# Lecture notes: a three-helix minibinder on a DUF2087 domain

The target is a DUF2087 domain-containing protein from Alphaproteobacteria.

Target sequence: MLGMQDKTIDNALLALRKQIIRAGGKGLNHVEVLLRQRGVDMPRVMPPKRQDAAKRGHMRLLVLEALIDGPKPLTGIAEYVSARRPEIDYSVAYTRCGQCLAKLRNAGRVRREGRMWRNRR

Starting binder, 70 residues: SNYAREFMKRLDALEKLFKEQGLDRFAKMIRRMKRALKKDSSEDTIEELLSRIKKIMKEVMKDLEAAENQ

Modelled complex:
């Protein structure tokens, strides 16, 4: 039996670590514990000095999470996201969710049926 | 076995990471994986759980890429 190293997992952990450091988000300790346990080198990450600092809250992932238990209209998806990102006004969340859903649809990840959005399984 | 024990530690850390990131349902998916591993620590089960984790981490990676390109 060979080792359990996996570049897909490690690269995603490194990318998440970079995002946490640049955005000042929570979870840095846990992501670094995971990387150390896997023996992955952790490079220096420059702090953000630009407006391109990573957005907080993982909007795309929250939209996908909202659809795990079944189809929802945009209002329901925005409510799900807004409850988990209270710093974002509902009207902004509604607009961003709509934009995110359009991008996910174009990528083949969700489908719109009338007013309802659903995971494309 | 030592292998399953080490894998369980990684699942626990990953669950906590997702909780800290506000990704409640991804954290729940990891918790269910921890329970499944406790019931069956075979190599086949671990390979299946790794496949599920890869799918989740691919979605995380796509999210991070989209944020940098926006």
């Amino acid at each position: 039996m060979l080792g359990m190293q996996d570049k897909t997992i490690d690269n995603a952990l490194l990318a998440l670590r970079k995002q946490i450091i640049r955005a000042g988000g929570k979870g840095l300790n846990h992501v670094e514990v995971l990387l150390r346990q896997r023996g992955v080198d952790m490079p220096r990450v420059m702090p953000p000095k630009r407006q391109d600092a990573a957005k907080r809250g993982h909007m795309r992932l929250l939209v996908l999470e909202a659809l795990i238990d079944g189809p929802k209209p945009l209002t329901g998806i925005a409510e799900y996201v807004s409850a988990r990102r209270p710093e974002i006004d509902y009207s902004v969340a509604y607009t961003r969710c709509g934009q995110c859903l359009a991008k996910l649809r174009n990528a083949g990840r969700v489908r719109r049926e009338g007013r309802m959005w659903r995971n494309r399984r | 076995s030592n292998y399953a024990r080490e894998f369980m530690k990684r699942l626990d850390a990953l669950e906590k990471l997702f909780k800290e990131q506000g990704l409640d349902r991804f954290a729940k998916m990891i918790r269910r994986m921890k329970r499944a591993l406790k019931k069956d620590s075979s190599e086949d089960t671990i390979e299946e759980l790794l496949s599920r984790i890869k799918k989740i981490m691919k979605e995380v990676m796509k999210d991070l890429e989209a944020a940098e390109n926006q």

Nothing here has been measured at the bench: the structures and the effects on binding are all computational predictions.

## The third helix, first look

The first mutant carries two edits in the binder's third helix, p.Glu59Arg and p.Val60Ala. It underperforms the starting design in silico, by a plain margin. One edit swaps an acid for a base, and the other trims a nonpolar side chain. Neither the starting design nor this mutant is placed on the target with any confidence, so there are no contacts to compare and no structural reason to offer. The starting design stays as the reference.

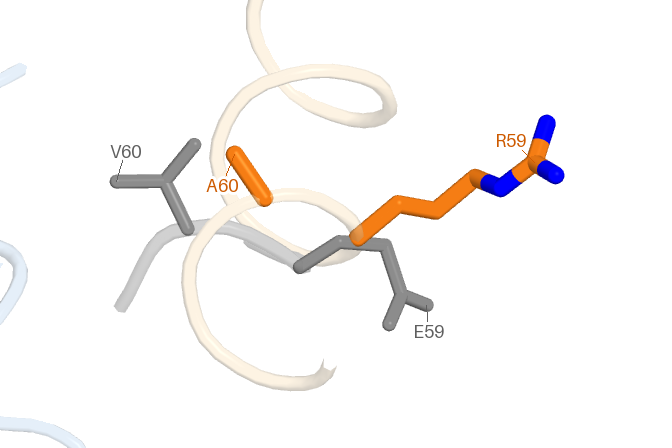
p.Glu59Arg and p.Val60Ala, with the old binder laid onto the new pose; old side chains are gray, new ones orange and target residues blue, though none of the target lies close enough to be drawn. In every panel, a dashed line is a polar contact in that particular model; the text counts only contacts that most of the models share.

## The loop after the first helix, and its neighbors

The next mutant pairs p.Leu23Met, in the loop between the binder's first two helices, with p.Phe26Leu, near the start of the second helix. The predicted gain is large, and this mutant becomes the reference. It also has a confidently modelled pose, which the starting design lacks. In that pose the binder's Met23 rests against the target's Leu61, and the binder's Leu26 against the target's Ile68. Both new side chains are nonpolar and meet nonpolar partners, which probably suits this patch. The old contacts are unknown and the edits arrive together, so neither can claim the gain.

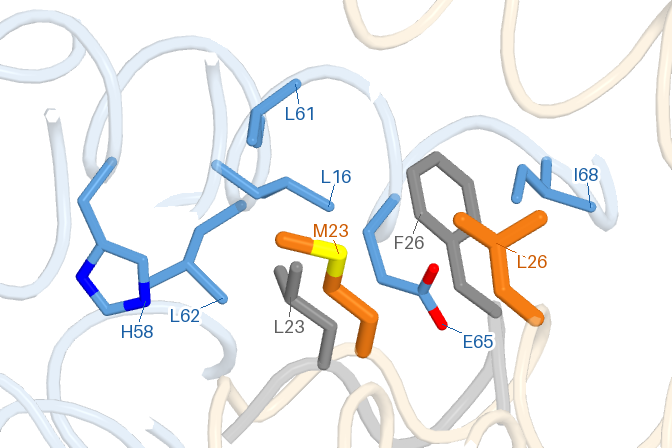
p.Leu23Met and p.Phe26Leu, drawn with target residues Leu16, His58, Leu61, Leu62, Glu65 and Ile68.

A single edit follows at the last residue of the binder's first helix: p.Gln21Met. It is predicted to be advantageous, by a plain margin, and is carried forward into the reference. The binder's Gln21 hydrogen-bonds to the target's Gln19 and, through its side chain, to the backbone of the target's Lys26, while also touching the target's Ile20. Met21 gives up both of those hydrogen bonds. In return it packs against the target's Leu16 as well as Ile20, and the hydrogen bond from the binder's own backbone at this position to the target's His58 survives. The likely lesson is that nonpolar contact is worth more here than the polar contacts it replaces.

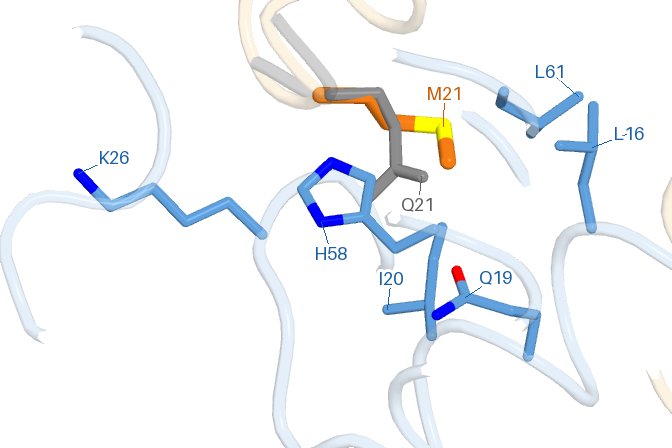
p.Gln21Met, drawn with target residues Leu16, Gln19, Ile20, Lys26, His58 and Leu61.

Now p.Arg25His, in the binder's second helix, is combined with p.Val60Trp in the third. The modelled interface deteriorates badly, and the reference is unchanged. In the reference, the binder's Arg25 forms a salt bridge with the target's Asp69, although it also sits near the like-charged Lys72 of the target. His25 still touches the target's Glu65, Ile68, Asp69 and Tyr80 but has no salt bridge. Trp60 keeps the contacts of Val60 with the target's Leu16 and Leu61. Elsewhere, the binder's Glu68 loses its salt bridge with the target's Lys18, and Met21 its contact with Ile20. Losing charge pairing may contribute, but the much bulkier Trp60 could matter too, and this mutant cannot separate them.

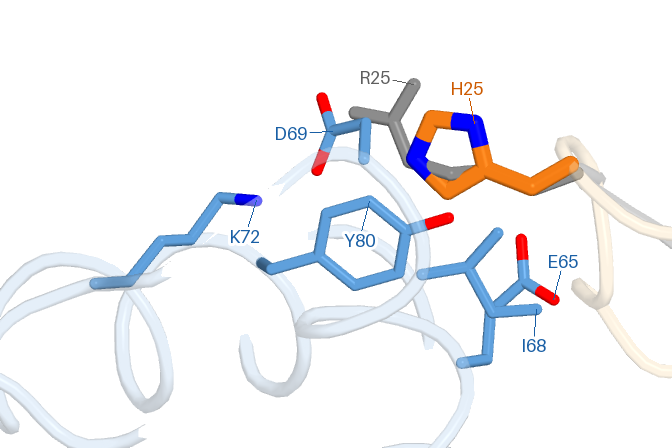
p.Arg25His, drawn with target residues Glu65, Ile68, Asp69, Lys72 and Tyr80.

The following mutant returns to position 21 with p.Met21Asn and adds p.Ala67Asp, late in the binder's third helix. This pair is predicted to be strongly damaging, so the reference stands. The mutant no longer has a trustworthy pose, and its own contacts cannot be read. What is at stake is visible in the reference: Met21 against the target's Leu16 and Ile20, and Ala67 against the target's Arg60. A polar Asn is plausibly a poor match for the first pair. An acid near Arg60 looks reasonable on charge alone, so the contacts do not say what Asp67 contributes.

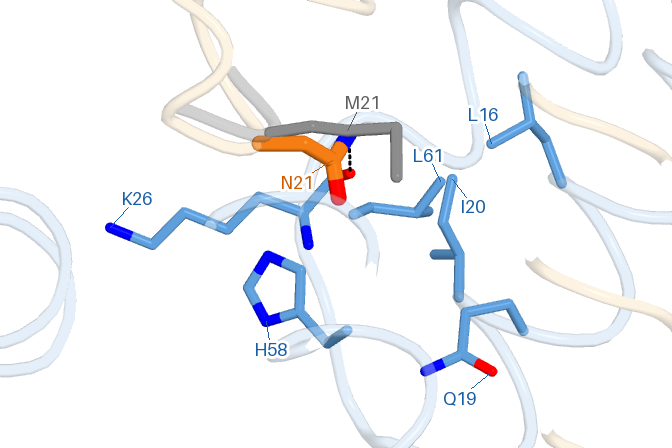
p.Met21Asn, drawn with target residues Leu16, Gln19, Ile20, Lys26, His58 and Leu61.

## The third helix against the target's nonpolar groove

One edit, p.Leu64Val, shortens a side chain in the binder's third helix. It brings a plain predicted loss and is not kept. The binder's Leu64 touches the target's Ala15, Leu16, Gln19, Gly57 and Leu61. Val64 holds on to Ala15, Leu16 and Leu61 but no longer reaches Gln19 or Gly57. A few contacts appear elsewhere, such as the binder's Met57 with the target's Ile9, without rescuing the prediction. The smaller side chain probably fills this site less well.

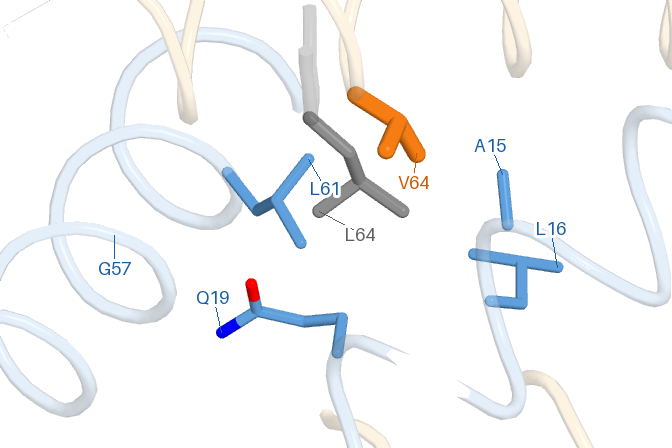
p.Leu64Val, drawn with target residues Ala15, Leu16, Gln19, Gly57 and Leu61.

Two neighbors on the same helix change next, p.Asp63Gln and p.Ala67Asn. The mutant falls far short of the reference in silico and is set aside. The binder's Asp63 makes a salt bridge with the target's Arg109, and its backbone hydrogen-bonds to the target's Arg60. Gln63 has neither, keeping only its contact with the target's Leu64. Asn67, by contrast, gains a hydrogen bond to the target's Arg60 while still packing against it. Removing a negative charge beside a basic residue is the likelier weakness, though the paired edits leave that unproven.

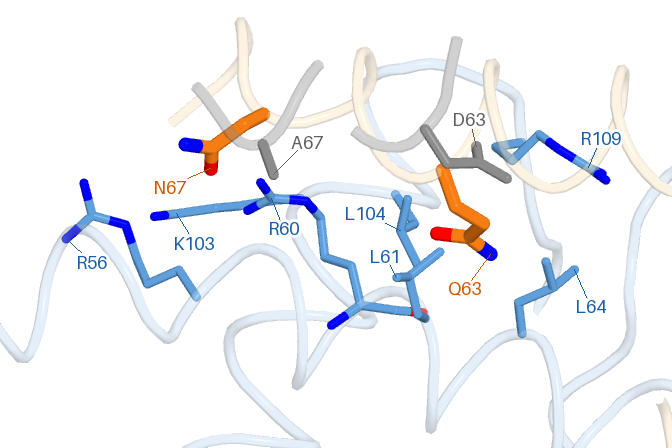
p.Asp63Gln and p.Ala67Asn, drawn with target residues Arg56, Arg60, Leu61, Leu64, Lys103, Leu104 and Arg109.

The next mutant joins p.Lys16Met, in the binder's first helix, to p.Leu64Lys in the third. Its predicted loss is large, and the reference does not move. The pose is no longer confident. In the reference, Lys16 touches the target's His30, and Leu64 sits in the mostly nonpolar surroundings already described. Placing a charged Lys there is a plausible cause of trouble, in keeping with the milder loss seen for Val64. What Met16 does on its own remains unknown.

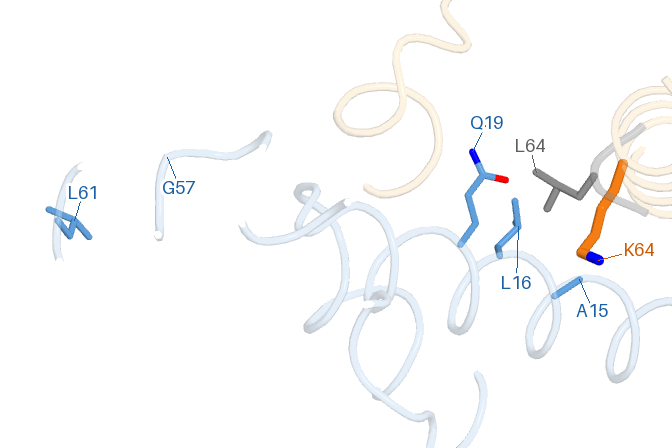
p.Leu64Lys, drawn with target residues Ala15, Leu16, Gln19, Gly57 and Leu61.

Charge is tested again with p.Arg25Gln in the binder's second helix and p.Glu68Gln in the third. Together they underperform the reference in silico, plainly rather than drastically, and are dropped. Gln25 replaces the salt bridge to the target's Asp69 with a hydrogen bond and loses contact with the target's Tyr80. Gln68 loses the salt bridge with the target's Lys18 and only grazes the target's Gln19. Both edits exchange a charged side chain for a neutral one, and the loss of charge pairing is a reasonable shared explanation, with no way to divide it between them.

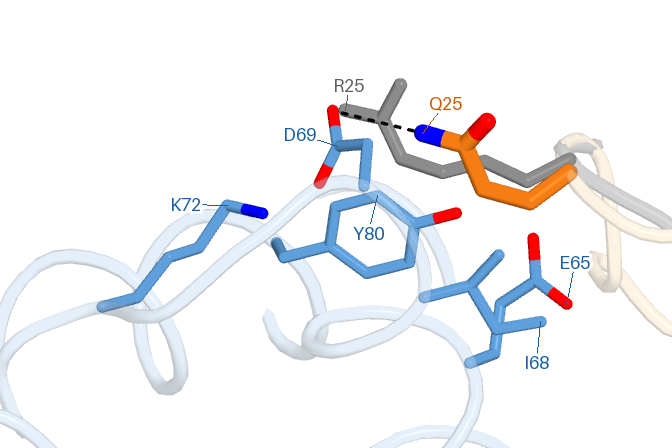
p.Arg25Gln, drawn with target residues Glu65, Ile68, Asp69, Lys72 and Tyr80.

## The end of the first helix

Attention shifts to position 20, near the end of the binder's first helix, with p.Glu20Leu, accompanied by p.Lys54Ala in the third. The pair is predicted to be severely damaging, and the reference is retained. Confidence in the pose disappears. In the reference, the binder's Glu20 lies against the target's Lys26, Gly27 and His30, and Lys54 against the target's Ile9. Leu20 has no negative charge to offer Lys26, while Ala54 is much shorter than Lys54. Either change could hurt.

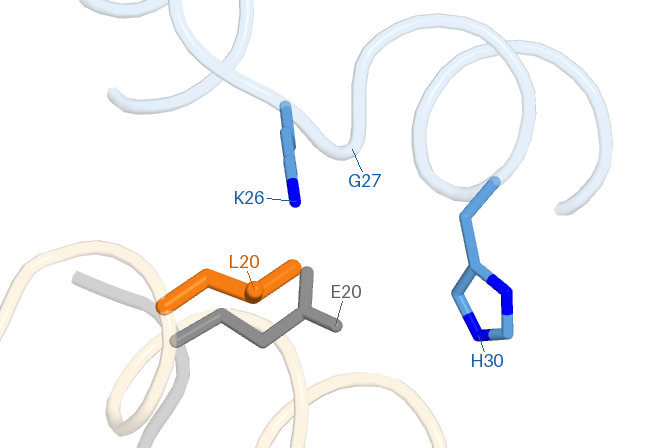
p.Glu20Leu, drawn with target residues Lys26, Gly27 and His30.

The same position then receives p.Glu20Gln, this time alongside p.Ala67Met. Again the modelled interface deteriorates by a wide margin, and the reference holds. Gln20 is close to Glu20 in size but carries no charge, so the missing charge near the target's Lys26 is a fair suspicion. Met67 is also much larger than the Ala67 that packs against the target's Arg60. With no confident pose, the two effects cannot be told apart.

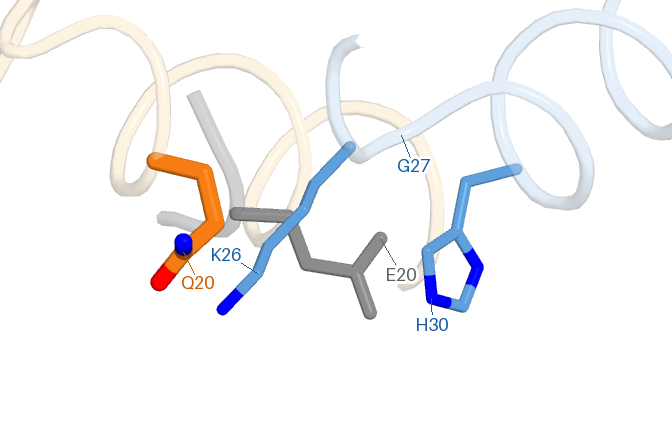
p.Glu20Gln, laid onto the earlier design's pose and drawn with target residues Lys26, Gly27 and His30.

One residue along, p.Met21Ala is tried by itself. The predicted loss is large, and Met21 remains in the reference. Here the result belongs to one edit. Ala is nonpolar like Met but far smaller, so it has much less surface to offer the target's Leu16 and Ile20. That is the probable reason, though the mutant's pose is too uncertain to show which contacts remain.

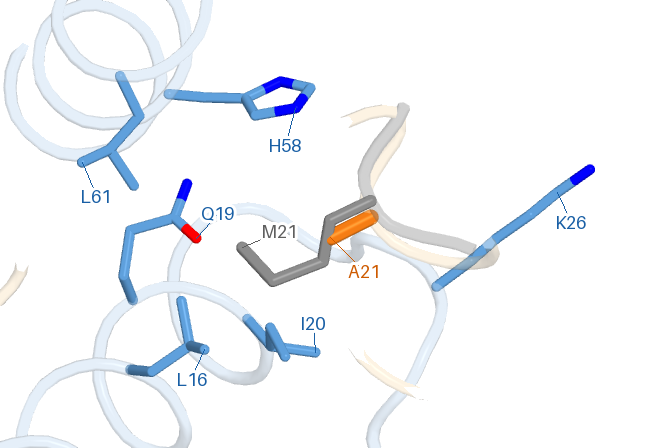
p.Met21Ala, drawn with target residues Leu16, Gln19, Ile20, Lys26, His58 and Leu61.

The next mutant combines p.Glu20Asp with p.Lys58Tyr, the latter in the binder's third helix. It outperforms the reference in silico by a plain margin and takes its place. Asp20 stays against the target's Lys26 and Gly27 but loses His30. Tyr58 touches the target's Thr8, just as Lys58 does. The contact list therefore does not explain the gain. It does show that a shorter acid at position 20 is compatible with a better prediction, and keeping the negative charge near Lys26 may be why.

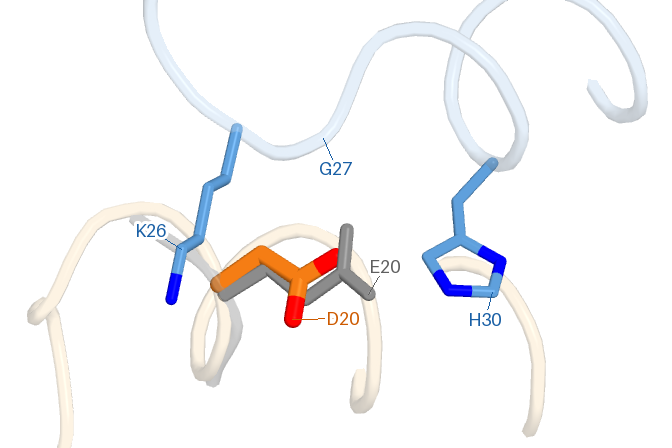
p.Glu20Asp, drawn with target residues Lys26, Gly27 and His30.

## The binder's C-terminal tail

Two edits now fall toward the end of the chain: p.Met61Lys in the third helix and p.Gln70Glu at the last residue. This brings another plain predicted gain, and both edits enter the reference. Lys61 touches the target's Asn11 and Ala12, as Met61 does. The visible change is at position 70, where Gln70 has only a marginal contact with the target's Arg56. Glu70 forms salt bridges with the target's Arg56, Arg60 and Lys103. The binder's Asp63 loses its own salt bridge with Arg60 in the process. A negative charge suits this basic cluster, so Glu70 is the likelier contributor, but Lys61 is not ruled out.

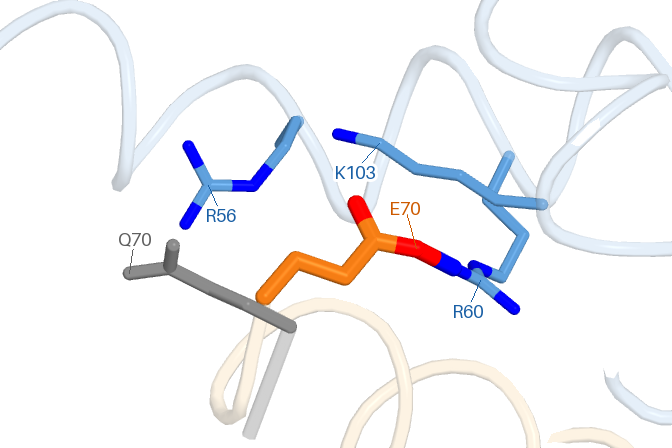
p.Gln70Glu, drawn with target residues Arg56, Arg60 and Lys103.

## Back to the helix end and the loop

Position 21 loses its side chain altogether in p.Met21Gly, a single edit. It is predicted to be damaging, by a plain margin, and the reference keeps Met21. The backbone hydrogen bond to the target's His58 persists, but contact with the target's Leu16 and Ile20 is gone. New contacts from the binder's Met23 to the target's Leu62 and Glu65, and a salt bridge from Asp63 to Arg60, do not make up for it. Missing nonpolar bulk is the simplest inference. It does not explain why Ala, tested in an earlier reference, fares worse than Gly.

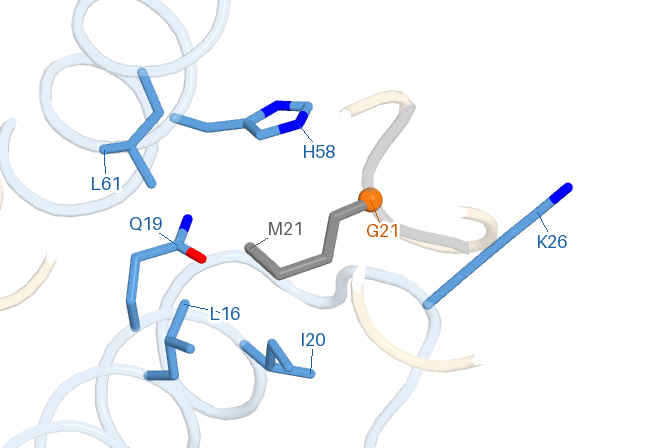
p.Met21Gly, drawn with target residues Leu16, Gln19, Ile20, Lys26, His58 and Leu61.

A nonpolar alternative, p.Met21Ile, comes with p.Asp63Glu in the third helix. The mutant shows a plain predicted loss, and the reference is kept. Ile21 retains the target's Ile20 and the backbone hydrogen bond to His58 but loses Leu16. Glu63 preserves the salt bridge with the target's Arg109 and adds one with Arg60. Since the charged contacts increase, they do not account for the loss. The poorer reach of Ile21 may, but the edits are not separated.

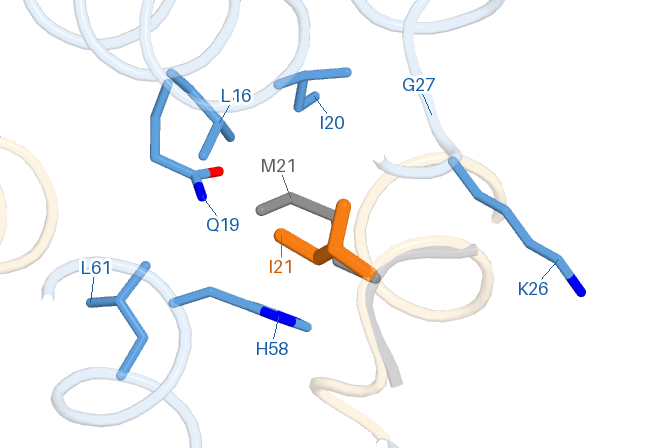
p.Met21Ile, drawn with target residues Leu16, Gln19, Ile20, Lys26, Gly27, His58 and Leu61.

Finally for this region, p.Lys16Ser in the first helix is paired with p.Met23Arg in the loop. The predicted loss is large, and neither edit is adopted. Confidence in the pose is lost again. In the reference, Met23 packs against the target's Leu61, where a charged Arg is plausibly a poor match. Ser16 is also much shorter than the Lys16 that touches the target's His30, so the blame may be shared.

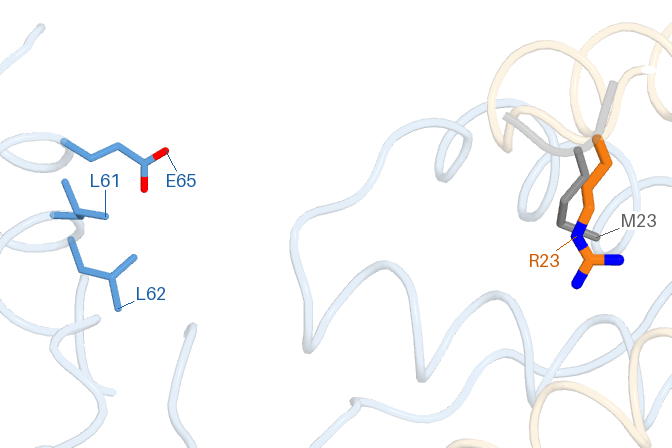
p.Met23Arg, drawn with target residues Leu61, Leu62 and Glu65.

## The complex as a whole

The overall best is the mutant that introduces p.Met61Lys and p.Gln70Glu. Relative to the starting design it also carries p.Glu20Asp, p.Gln21Met, p.Leu23Met, p.Phe26Leu and p.Lys58Tyr. The predicted improvement over the start is large, and the modelled pose is confident.

Best design: SNYAREFMKRLDALEKLFKDMGMDRLAKMIRRMKRALKKDSSEDTIEELLSRIKKIMYEVKKDLEAAENE

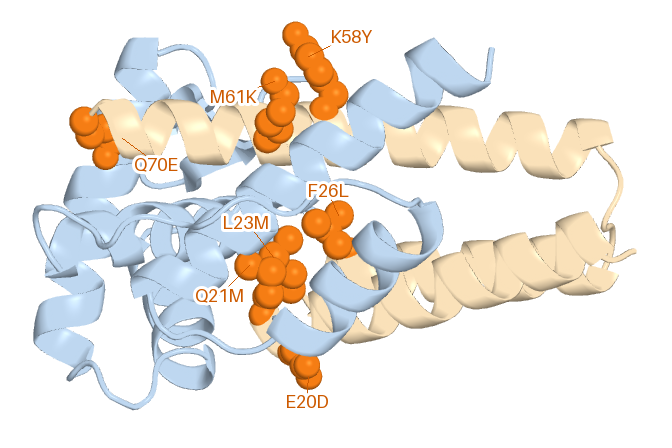
The whole complex, with the target in pale blue, the binder in pale orange, and the side chains that differ from the start as orange spheres.

## What this target wants from a binder

The predictions favor a nonpolar core edged with well-placed charge. At the core, binder position 21 favors Met beside the target's Leu16 and Ile20: Gln, Ala and Gly each do worse as single edits, while Asn and Ile do worse in pairs. Position 64 favors Leu, since Val alone is worse and Lys fails in company. Met23 and Leu26 arrive together with a large predicted gain, so a nonpolar side chain is the sensible choice at both, and the paired result for Arg23 agrees.

Around that core, charge should oppose the target's. An acid at position 20 faces the target's Lys26, and Asp63 and Glu70 face its basic residues, including Arg56, Arg60, Lys103 and Arg109. Arg25 meets the target's Asp69, and Glu68 its Lys18. Most of this evidence comes from paired edits, so it is a consistent pattern rather than proof for any one position. The roles of Lys16, Tyr58 and Lys61 are less certain still.

The predictions advise against shrinking or charging the side chains in the nonpolar core, and against neutralizing the charged ones around it. They also show that adding contacts is not enough: several mutants gain some and are still predicted to be worse.